# Side-chain replacements in a nanobody directed at YbeY

The target is the endoribonuclease YbeY from Rhodospirillales, a member of a family involved in bacterial ribosomal RNA maturation.

Target sequence: MTVSVHTVVQLRSKEWRNVVPNFRALCSAASNATWQRIKTINGPCELSIVLANDEFIRKLNKKFRGENKPTNVLSFPAAMDKVNMGGDIPSLGDIVLALETVIAEAHENLSQHFSHLIVHGCLHLVGHDHLEEAEAVKMEALEVEILKTLNIKNPYV

The site comprises two stretches of helix and loop, roughly Ser13 to Pro21 and Leu99 to Ser111. It mixes nonpolar residues, including Val19, Ile103 and Leu110, with the acidic Glu15, Glu100 and Glu108. The binder is a 117-residue nanobody (VHH), numbered sequentially rather than by an antibody scheme.

Starting sequence: QVQLQESGGGLVQPGGSLRLSCAASGSVSGIFLMGWYRQAPGKQRELVAAIFKDGTTNYADSVKGRFTISRDNAKNTVYLQMNSLKPEDTAVYYCTALHRATQRFYWGQGTQVTVSS

Structure prediction before any mutation:
Amino acid sequence: MTVSVHTVVQLRSKEWRNVVPNFRALCSAASNATWQRIKTINGPCELSIVLANDEFIRKLNKKFRGENKPTNVLSFPAAMDKVNMGGDIPSLGDIVLALETVIAEAHENLSQHFSHLIVHGCLHLVGHDHLEEAEAVKMEALEVEILKTLNIKNPYV
Amino acid sequence: QVQLQESGGGLVQPGGSLRLSCAASGSVSGIFLMGWYRQAPGKQRELVAAIFKDGTTNYADSVKGRFTISRDNAKNTVYLQMNSLKPEDTAVYYCTALHRATQRFYWGQGTQVTVSS
């Protein structure tokens, strides 16, 4: 059974539309490639992606990580006690990206960096981590495998 | 394809000013964002300032109030006015342009800015 991730994209910063015009397709392709590789969910699921800015993500980063600075992406897994009062499919959680930081980091190709951050954020939603060296190597290897299916070269070389 | 020609770097005393310019040529109609990055020895290239086609700007915190980016859309040229320069501003400054359709960043060759007594 092929995993089907329905991405719901919220533009909190409208400049995303001008900077990455194919953002919906990139979000869908990157998220589906991730869950097809890790196969933790059978059947349809929903992922919320919030395309925001540095100011918005800085406030979240301060509140949840104690760091009063922007970051490129934050991941918020779905709570186990979420009840689908108005929805029929399970939520994977939320991924938040900051436009200015993503642009500043890209250096070569913006859409490829954007896609990488979606994959990275999705892996965090399922509990992957890179705080320890062994965990980082495993997570990075998965990212490289998934990015290859998207025709994106290894970003870690 | 986009080519970028930088000018205006040099040696300046602390507290002084410089103005960098960067002219874009080639596939210029697709350029959506132009900007300046800098790289000091042993450090990673970092954003200094960027300007969108509509005039919206973004600055690194370290340069806010001292640096001003501006753009002449008719000439496809971006300028960086650098005032109140400090030794920590010493770096190679690179012009960049983001082409919307290709999603690629194009880079200039860099120009050295040295702030020293």
């Amino acid at each position: 059974m092929t995993v089907s991730v329905h991405t719901v994209v919220q533009l909190r910063s409208k400049e995303w539309r001008n900077v990455v015009p194919n953002f919906r397709a990139l979000c869908s392709a990157a998220s589906n490639a991730t869950w097809q590789r890790i196969k933790t969910i059978n059947g349809p699921c929903e992922l919320s992606i919030v395309l925001a800015n540095d100011e918005f993500i800085r406030k979240l980063n301060k509140k949840f990580r104690g760091e009063n600075k922007p970051t490129n992406v934050l991941s918020f897994p779905a709570a186990m006690d979420k009840v689908n009062m108005g929805g029929d499919i399970p939520s994977l959680g939320d991924i938040v990206l900051a436009l200015e930081t993503v642009i500043a980091e890209a250096h070569e190709n913006l859409s490829q960096h954007f896609s990488h951050l979606i994959v990275h954020g999705c892996l965090h939603l399922v509990g992957h981590d890179h705080l320890e060296e062994a965990e980082a190597v495993k997570m990075e290897a998965l990212e490289v495998e998934i990015l290859k299916t998207l025709n994106i070269k290894n970003p870690y070389v | 394809q986009v080519q970028l020609q930088e000018s205006g770097g040099g040696l300046v005393q602390p507290g002084g000013s410089l103005r960098l310019s960067c002219a874009a040529s080639g596939s210029v109609s697709g350029i959506f964002l132009m900007g300046w990055y800098r790289q000091a020895p042993g450090k990673q290239r970092e954003l200094v300032a960027a300007i969108f086609k509509d005039g919206t700007t973004n600055y690194a915190d370290s340069v806010k109030g001292r640096f001003t980016i501006s753009r002449d859309n008719a000439k496809n040229t971006v300028y960086l006015q650098m005032n109140s320069l400090k030794p920590e501003d010493t770096a190679v400054y690179y012009c960049t342009a983001l082409h919307r359709a290709t999603q690629r960043f194009y880079w200039g060759q860099g120009t050295q800015v040295t702030v020293s007594s």

The starting design meets the site with its three binding loops (CDR1, CDR2 and CDR3) and framework residues Tyr37, Leu47 and Trp107. Each mutant is made from the running best and compared with it. All structures and outcomes are computed, so every binding effect is a prediction rather than a measurement.

## R100F

Arg100 in CDR3 hydrogen-bonds to the backbone of target Asn18 and lies against Asn18 and Pro21. The R100F mutant is predicted to bind far less strongly than the starting design. No reliable binding geometry emerges, but a rigid, nonpolar ring may fit poorly where a flexible side chain lay.

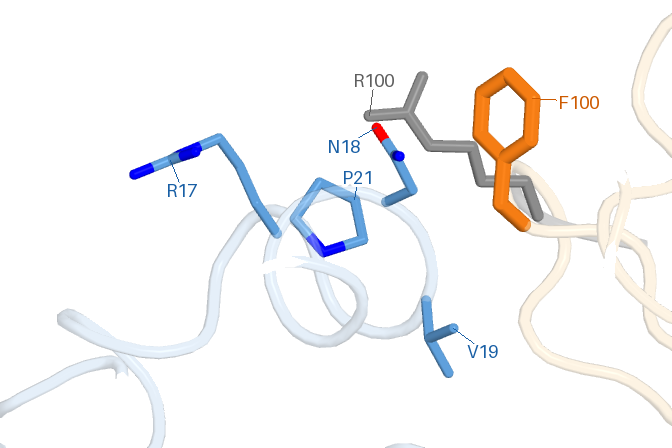
R100F is shown with the old side chain in gray, the new one in orange, and target Arg17, Asn18, Val19 and Pro21 in blue. Only one of the repeated predictions is pictured each time, with dashes for its possible hydrogen bonds; the text follows the consensus of the predictions, so the two can differ.

## F32Q and F105Q

Phe32 in CDR1 touches target Asn18 and Val19, while Phe105 in CDR3 nestles among target Ile103, Ala106, His107, Glu108 and Leu110. Relative to the running best, the modelled mutant probably binds worse. Gln32 retains only target Asn18. Gln105 keeps a backbone pairing with target Glu108 and hydrogen-bonds to the Ile103 backbone, but the ring's packing is gone. The new polar bond apparently cannot repay the lost nonpolar contact, although either replacement could be responsible.

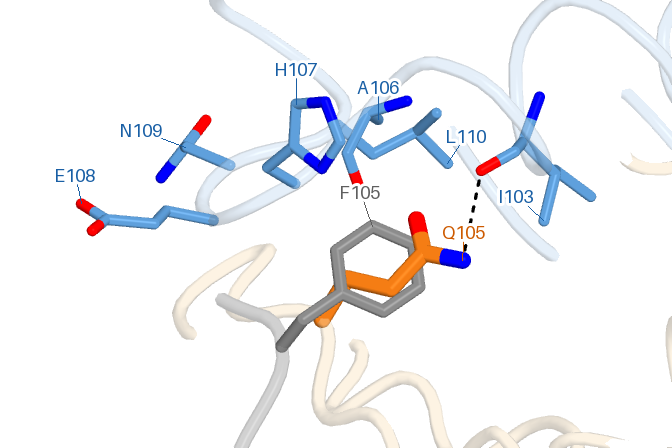
F105Q is shown with target Ile103 and Ala106 through Leu110.

## L98F

Leu98 in CDR3 rests against target Leu110. With L98F installed, the nanobody is expected to prove a far inferior binder. It cannot be placed on the target with confidence. Since both side chains are hydrophobic, the likely difficulty is the size or shape of the ring.

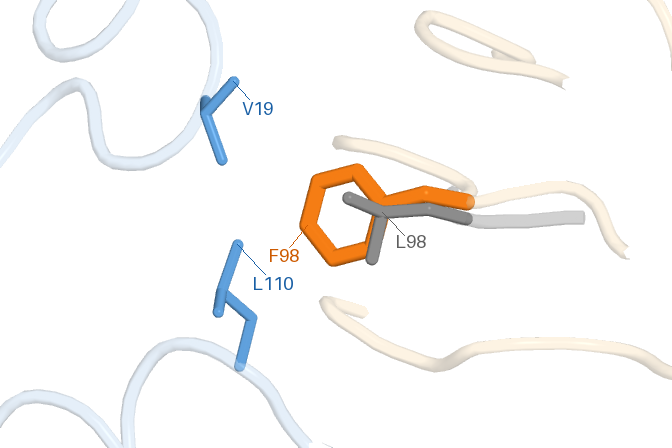
L98F is shown beside target Val19 and Leu110.

## N58Y and L98G

This mutant enlarges Asn58 in CDR2, which contacts target Glu100, and strips Leu98 of the side chain that meets target Leu110. After both replacements, the binder is predicted to hold the target much more loosely than the running best does. Its position is unresolved. Glycine could leave a cavity and loosen CDR3, while tyrosine could crowd its surroundings.

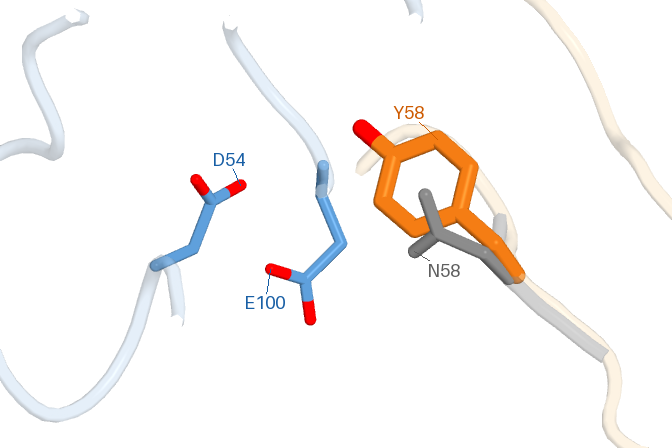
N58Y is overlaid on the earlier design's pose, near target Asp54 and Glu100.

## F52Y and T56R

In CDR2, Phe52 leans on target Ile103, whereas Thr56 has no persistent partner. The computation suggests that these replacements may render the binder more potent at binding the target, and the mutant becomes the running best. Tyr52 only grazes target Val19, Leu99 and Ile103, but Arg56 lies against target Glu15, and binder Asp54 no longer sits close to that like charge. Better charge matching is a plausible explanation, though neither replacement is tested alone.

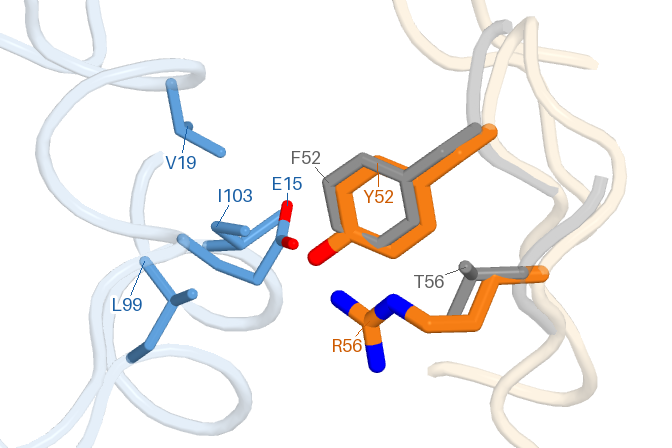
F52Y and T56R are shown with target Glu15, Val19, Leu99 and Ile103.

## R100A

Binder Arg100, which engages target Asn18 and Pro21, is trimmed to a methyl side chain. It seems from the model that the R100A mutant binds about as strongly as the running best, which keeps its arginine. Ala100 loses the hydrogen bond and scarcely reaches either target residue. Arginine's contacts therefore appear to add little, suggesting that R100F suffers from the added ring.

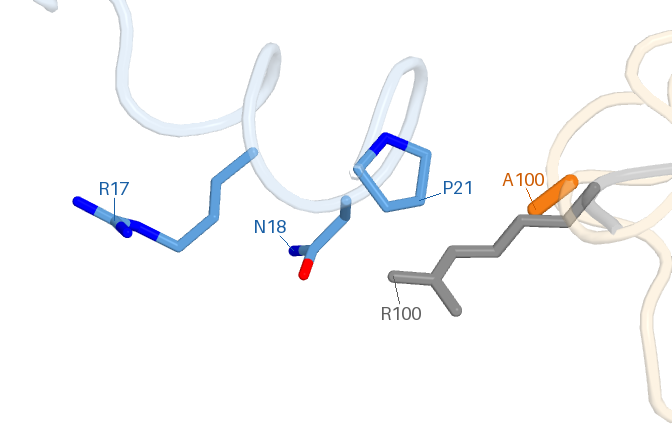
R100A is shown beside target Arg17, Asn18 and Pro21.

## Y52G and F105A

Two binder rings are removed: Tyr52, which brushes target Val19, Leu99 and Ile103, and Phe105, which sits between target Ile103 and Leu110. Relative to the running best, the mutant is computed to bind far worse. No dependable complex is obtained. Loss of aromatic packing is the probable cause, but its division between the positions is unknown.

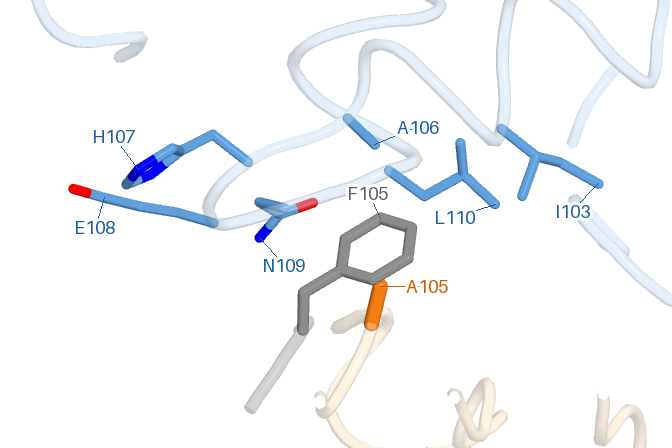
F105A is shown with target Ile103 and Ala106 through Leu110.

## D54S

Asp54 in CDR2 makes no lasting contact in the running best, although it lies near target Glu15 in the starting design. With D54S installed, the nanobody is predicted to be a superior binder, and the replacement is carried forward. Ser54 also lacks a steady partner, but binder Arg56 leaves target Glu15 to form a salt bridge with target Glu100. The benefit appears indirect: removing a negative charge may ease repulsion from the acidic surface and free the arginine.

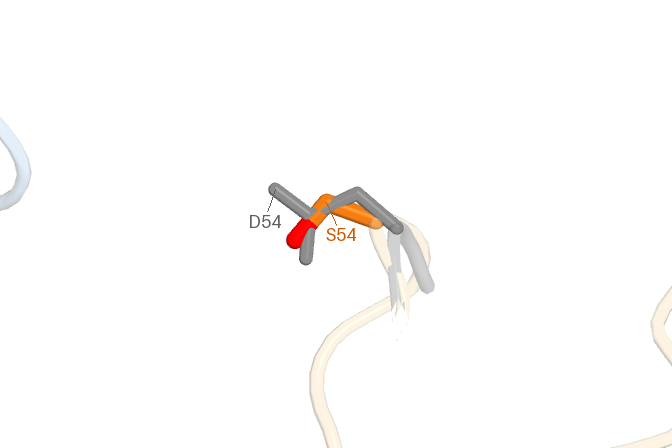
D54S is shown with no target residue close enough to be drawn.

## Y52V and T102N

Binder Tyr52 now rests on target Glu15, and Thr102 in CDR3 skims target Asn109. After these replacements, the modelled binder holds the target more loosely than the running best does. Val52 hardly reaches target Glu15, Asn102 remains peripheral, and Arg56 switches its salt bridge from target Glu100 to Glu15. The contacts point toward the missing ring, without excluding an effect of T102N.

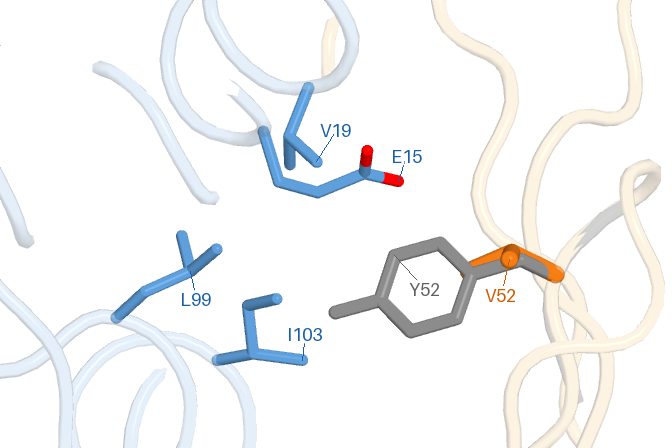
Y52V is shown with target Glu15, Val19, Leu99 and Ile103.

## L98R and R100S

Within CDR3, Leu98 contacts target Leu110, and Arg100 contacts target Asn18 and Pro21. Together, L98R and R100S are predicted to render the binder far less potent at binding than the running best. No credible binding mode is found. Because alanine is tolerated at binder position 100, the likelier cause is a long, charged side chain in the nonpolar setting of position 98.

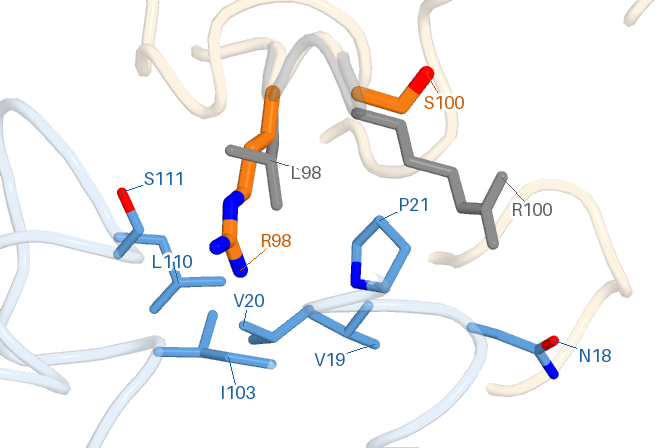
L98R and R100S are overlaid on the earlier design's pose, near target Asn18 through Pro21, Ile103, Leu110 and Ser111.

## F32V and R104N

Binder Phe32 covers target Asn18 and Val19, while Arg104 in CDR3 makes only glancing contact with target Glu108 and Asn109. In the prediction, this mutant seems to bind more strongly than the running best, and it takes over that role. Val32 keeps the contact with target Val19, and Asn104 hydrogen-bonds to target Asn109. Elsewhere, binder Tyr52 gains contact with target Leu99, binder Leu98 reaches target Val19, and binder Ser54 hydrogen-bonds to target Glu15. The smaller side chains may let the loops settle closer, with the credit belonging to the pair.

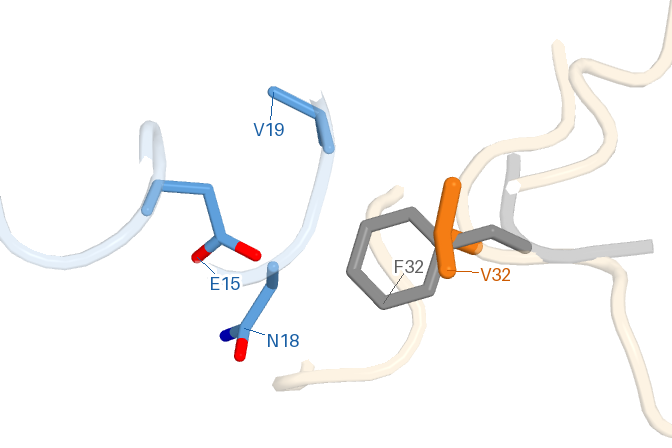
F32V is shown beside target Glu15, Asn18 and Val19.

## F105Y

A hydroxyl is added to binder Phe105, whose ring meets target Ile103, Ala106, His107, Glu108 and Leu110. Relative to the running best, F105Y probably binds the same, as modelled, and phenylalanine stays. Tyr105 preserves most of the packing, touches target Asn109 and hydrogen-bonds to the Ile103 backbone. That bond may merely offset the cost of taking the hydroxyl out of water.

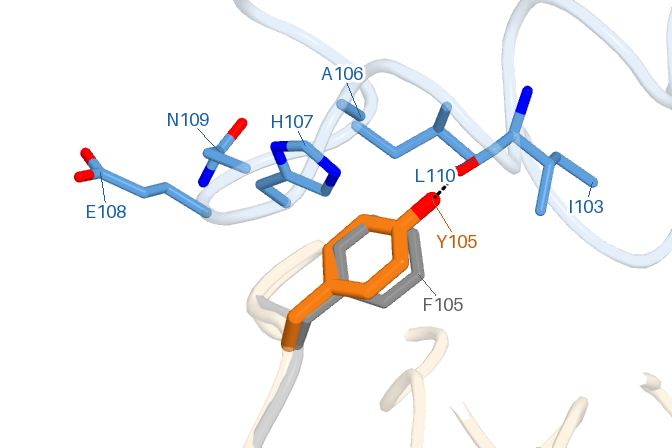
F105Y is shown with target Ile103 and Ala106 through Leu110.

## Q103M and N104R

Gln103 in CDR3 hydrogen-bonds to target Ser111 and the Val19 backbone, while its own backbone pairs with target Leu110. Its neighbour Asn104 bonds to target Asn109. With both replaced, the nanobody is expected to be an inferior binder. Met103 keeps the backbone pairing and lies against target Val20, Leu110 and Ser111, while Arg104 only skirts target Glu108 and Asn109. The side-chain hydrogen bonds lost at both positions probably outweigh the added packing.

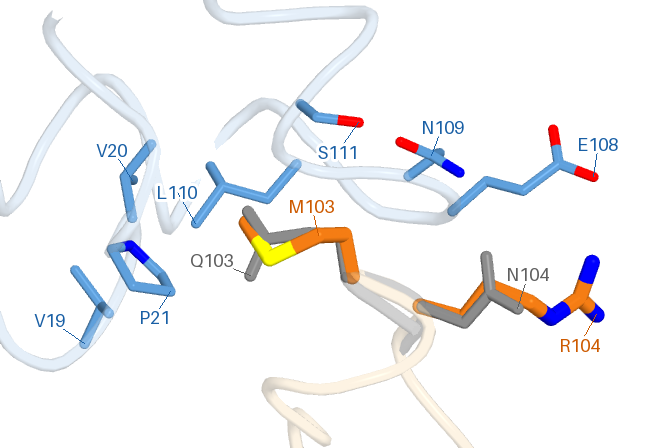
Q103M and N104R are shown with target Val19 through Pro21 and Glu108 through Ser111.

## Y52E

In the running best, Tyr52 spans target Glu15, Val19, Leu99 and Ile103. After Y52E, the binder is predicted to hold the target far more loosely. Its placement is too uncertain to assign contacts. Glutamate presumably both forfeits the ring's packing and brings negative charge toward target Glu15 and Glu100.

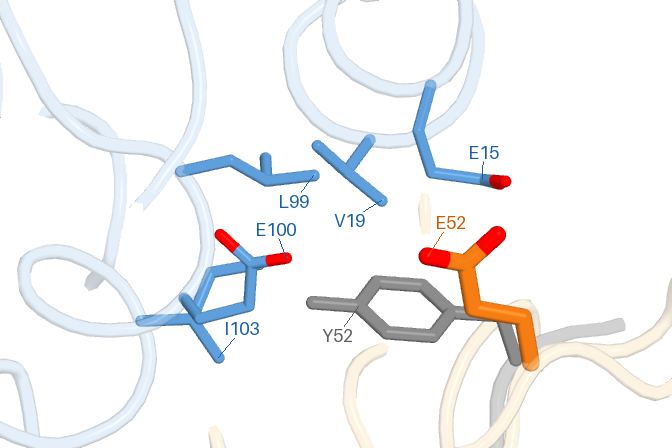
Y52E is overlaid on the earlier design's pose, near target Glu15, Val19, Leu99, Glu100 and Ile103.

## R100K and Q103L

Binder Arg100 bonds to the backbone of target Asn18 and touches Pro21, while binder Gln103 bonds to target Val19, Leu110 and Ser111. By computation, these replacements may leave the binder less potent at binding than the running best. Lys100 retains only target Pro21. Leu103 touches target Val20 and Ser111 and bonds through its backbone to Asn109 and Leu110, but cannot reproduce the glutamine's side-chain hydrogen bonds. Given the tolerance of R100A, that loss is the likelier explanation.

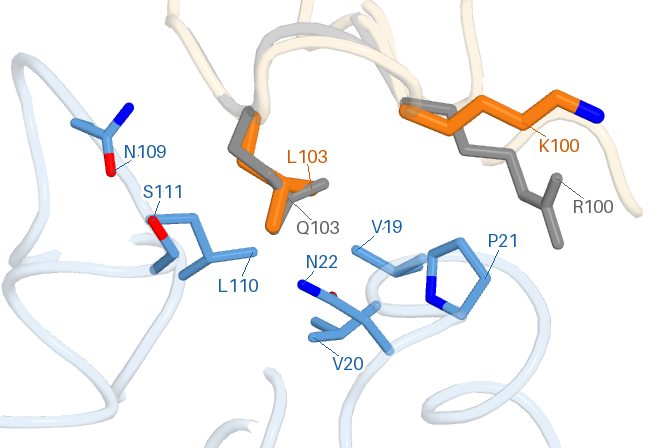
R100K and Q103L are shown with target Val19 through Asn22 and Asn109 through Ser111.

## Y52A and N58D

Binder Tyr52 lies across target Glu15, Val19, Leu99 and Ile103, and binder Asn58 meets target Glu100. The modelled mutant seems to bind less strongly than the running best. Ala52 keeps only a faint contact with target Glu15, and Asp58 remains against target Glu100. Lost packing and like-charge repulsion could both contribute.

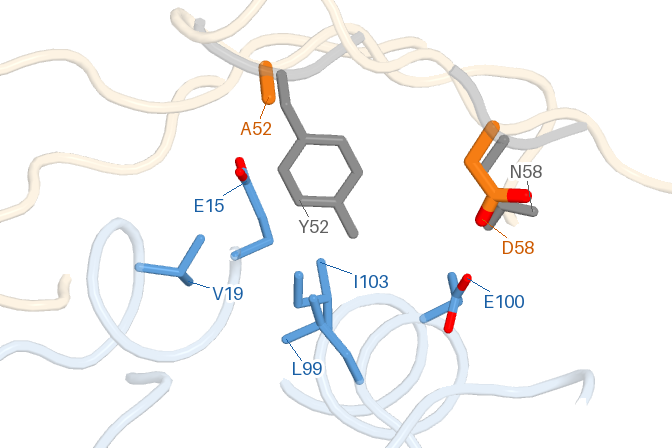
Y52A and N58D are shown with target Glu15, Val19, Leu99, Glu100 and Ile103.

## The final design and what the target favors

The overall best carries F32V, F52Y, D54S, T56R and R104N. It is predicted to bind far better than the starting design, through a confidently modelled interface.

Final sequence: QVQLQESGGGLVQPGGSLRLSCAASGSVSGIVLMGWYRQAPGKQRELVAAIYKSGRTNYADSVKGRFTISRDNAKNTVYLQMNSLKPEDTAVYYCTALHRATQNFYWGQGTQVTVSS

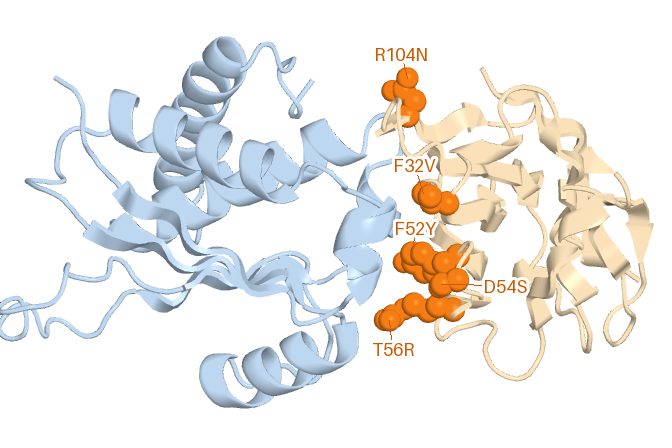
The final complex is shown with the target in pale blue, the binder in pale orange, and side chains that differ from the start as orange spheres.

The predictions favor a binder that covers target Val19, Ile103 and Leu110 with well-fitted hydrophobic side chains: leucine at position 98, an aromatic ring at 52, and phenylalanine or tyrosine at 105. Valine suffices at 32, at least alongside Asn104. Binder Leu33, Tyr37, Leu47 and Trp107 also line the interface, but are never varied.

Around this core, the predictions favor amide side chains at binder positions 103 and 104, which hydrogen-bond to the target while the CDR3 backbone pairs with target Glu108 and Leu110. Facing target Glu15 and Glu100, they favor a neutral or positive CDR2, as provided by Ser54, Arg56 and Asn58. Binder position 100 accepts arginine or alanine.

The predictions disfavor acidic residues in CDR2 and phenylalanine at binder position 98 or 100. On the less direct evidence of paired replacements, they also disfavor glycine or arginine at 98, nonpolar side chains at 103, and removal of the ring at 52 or 105.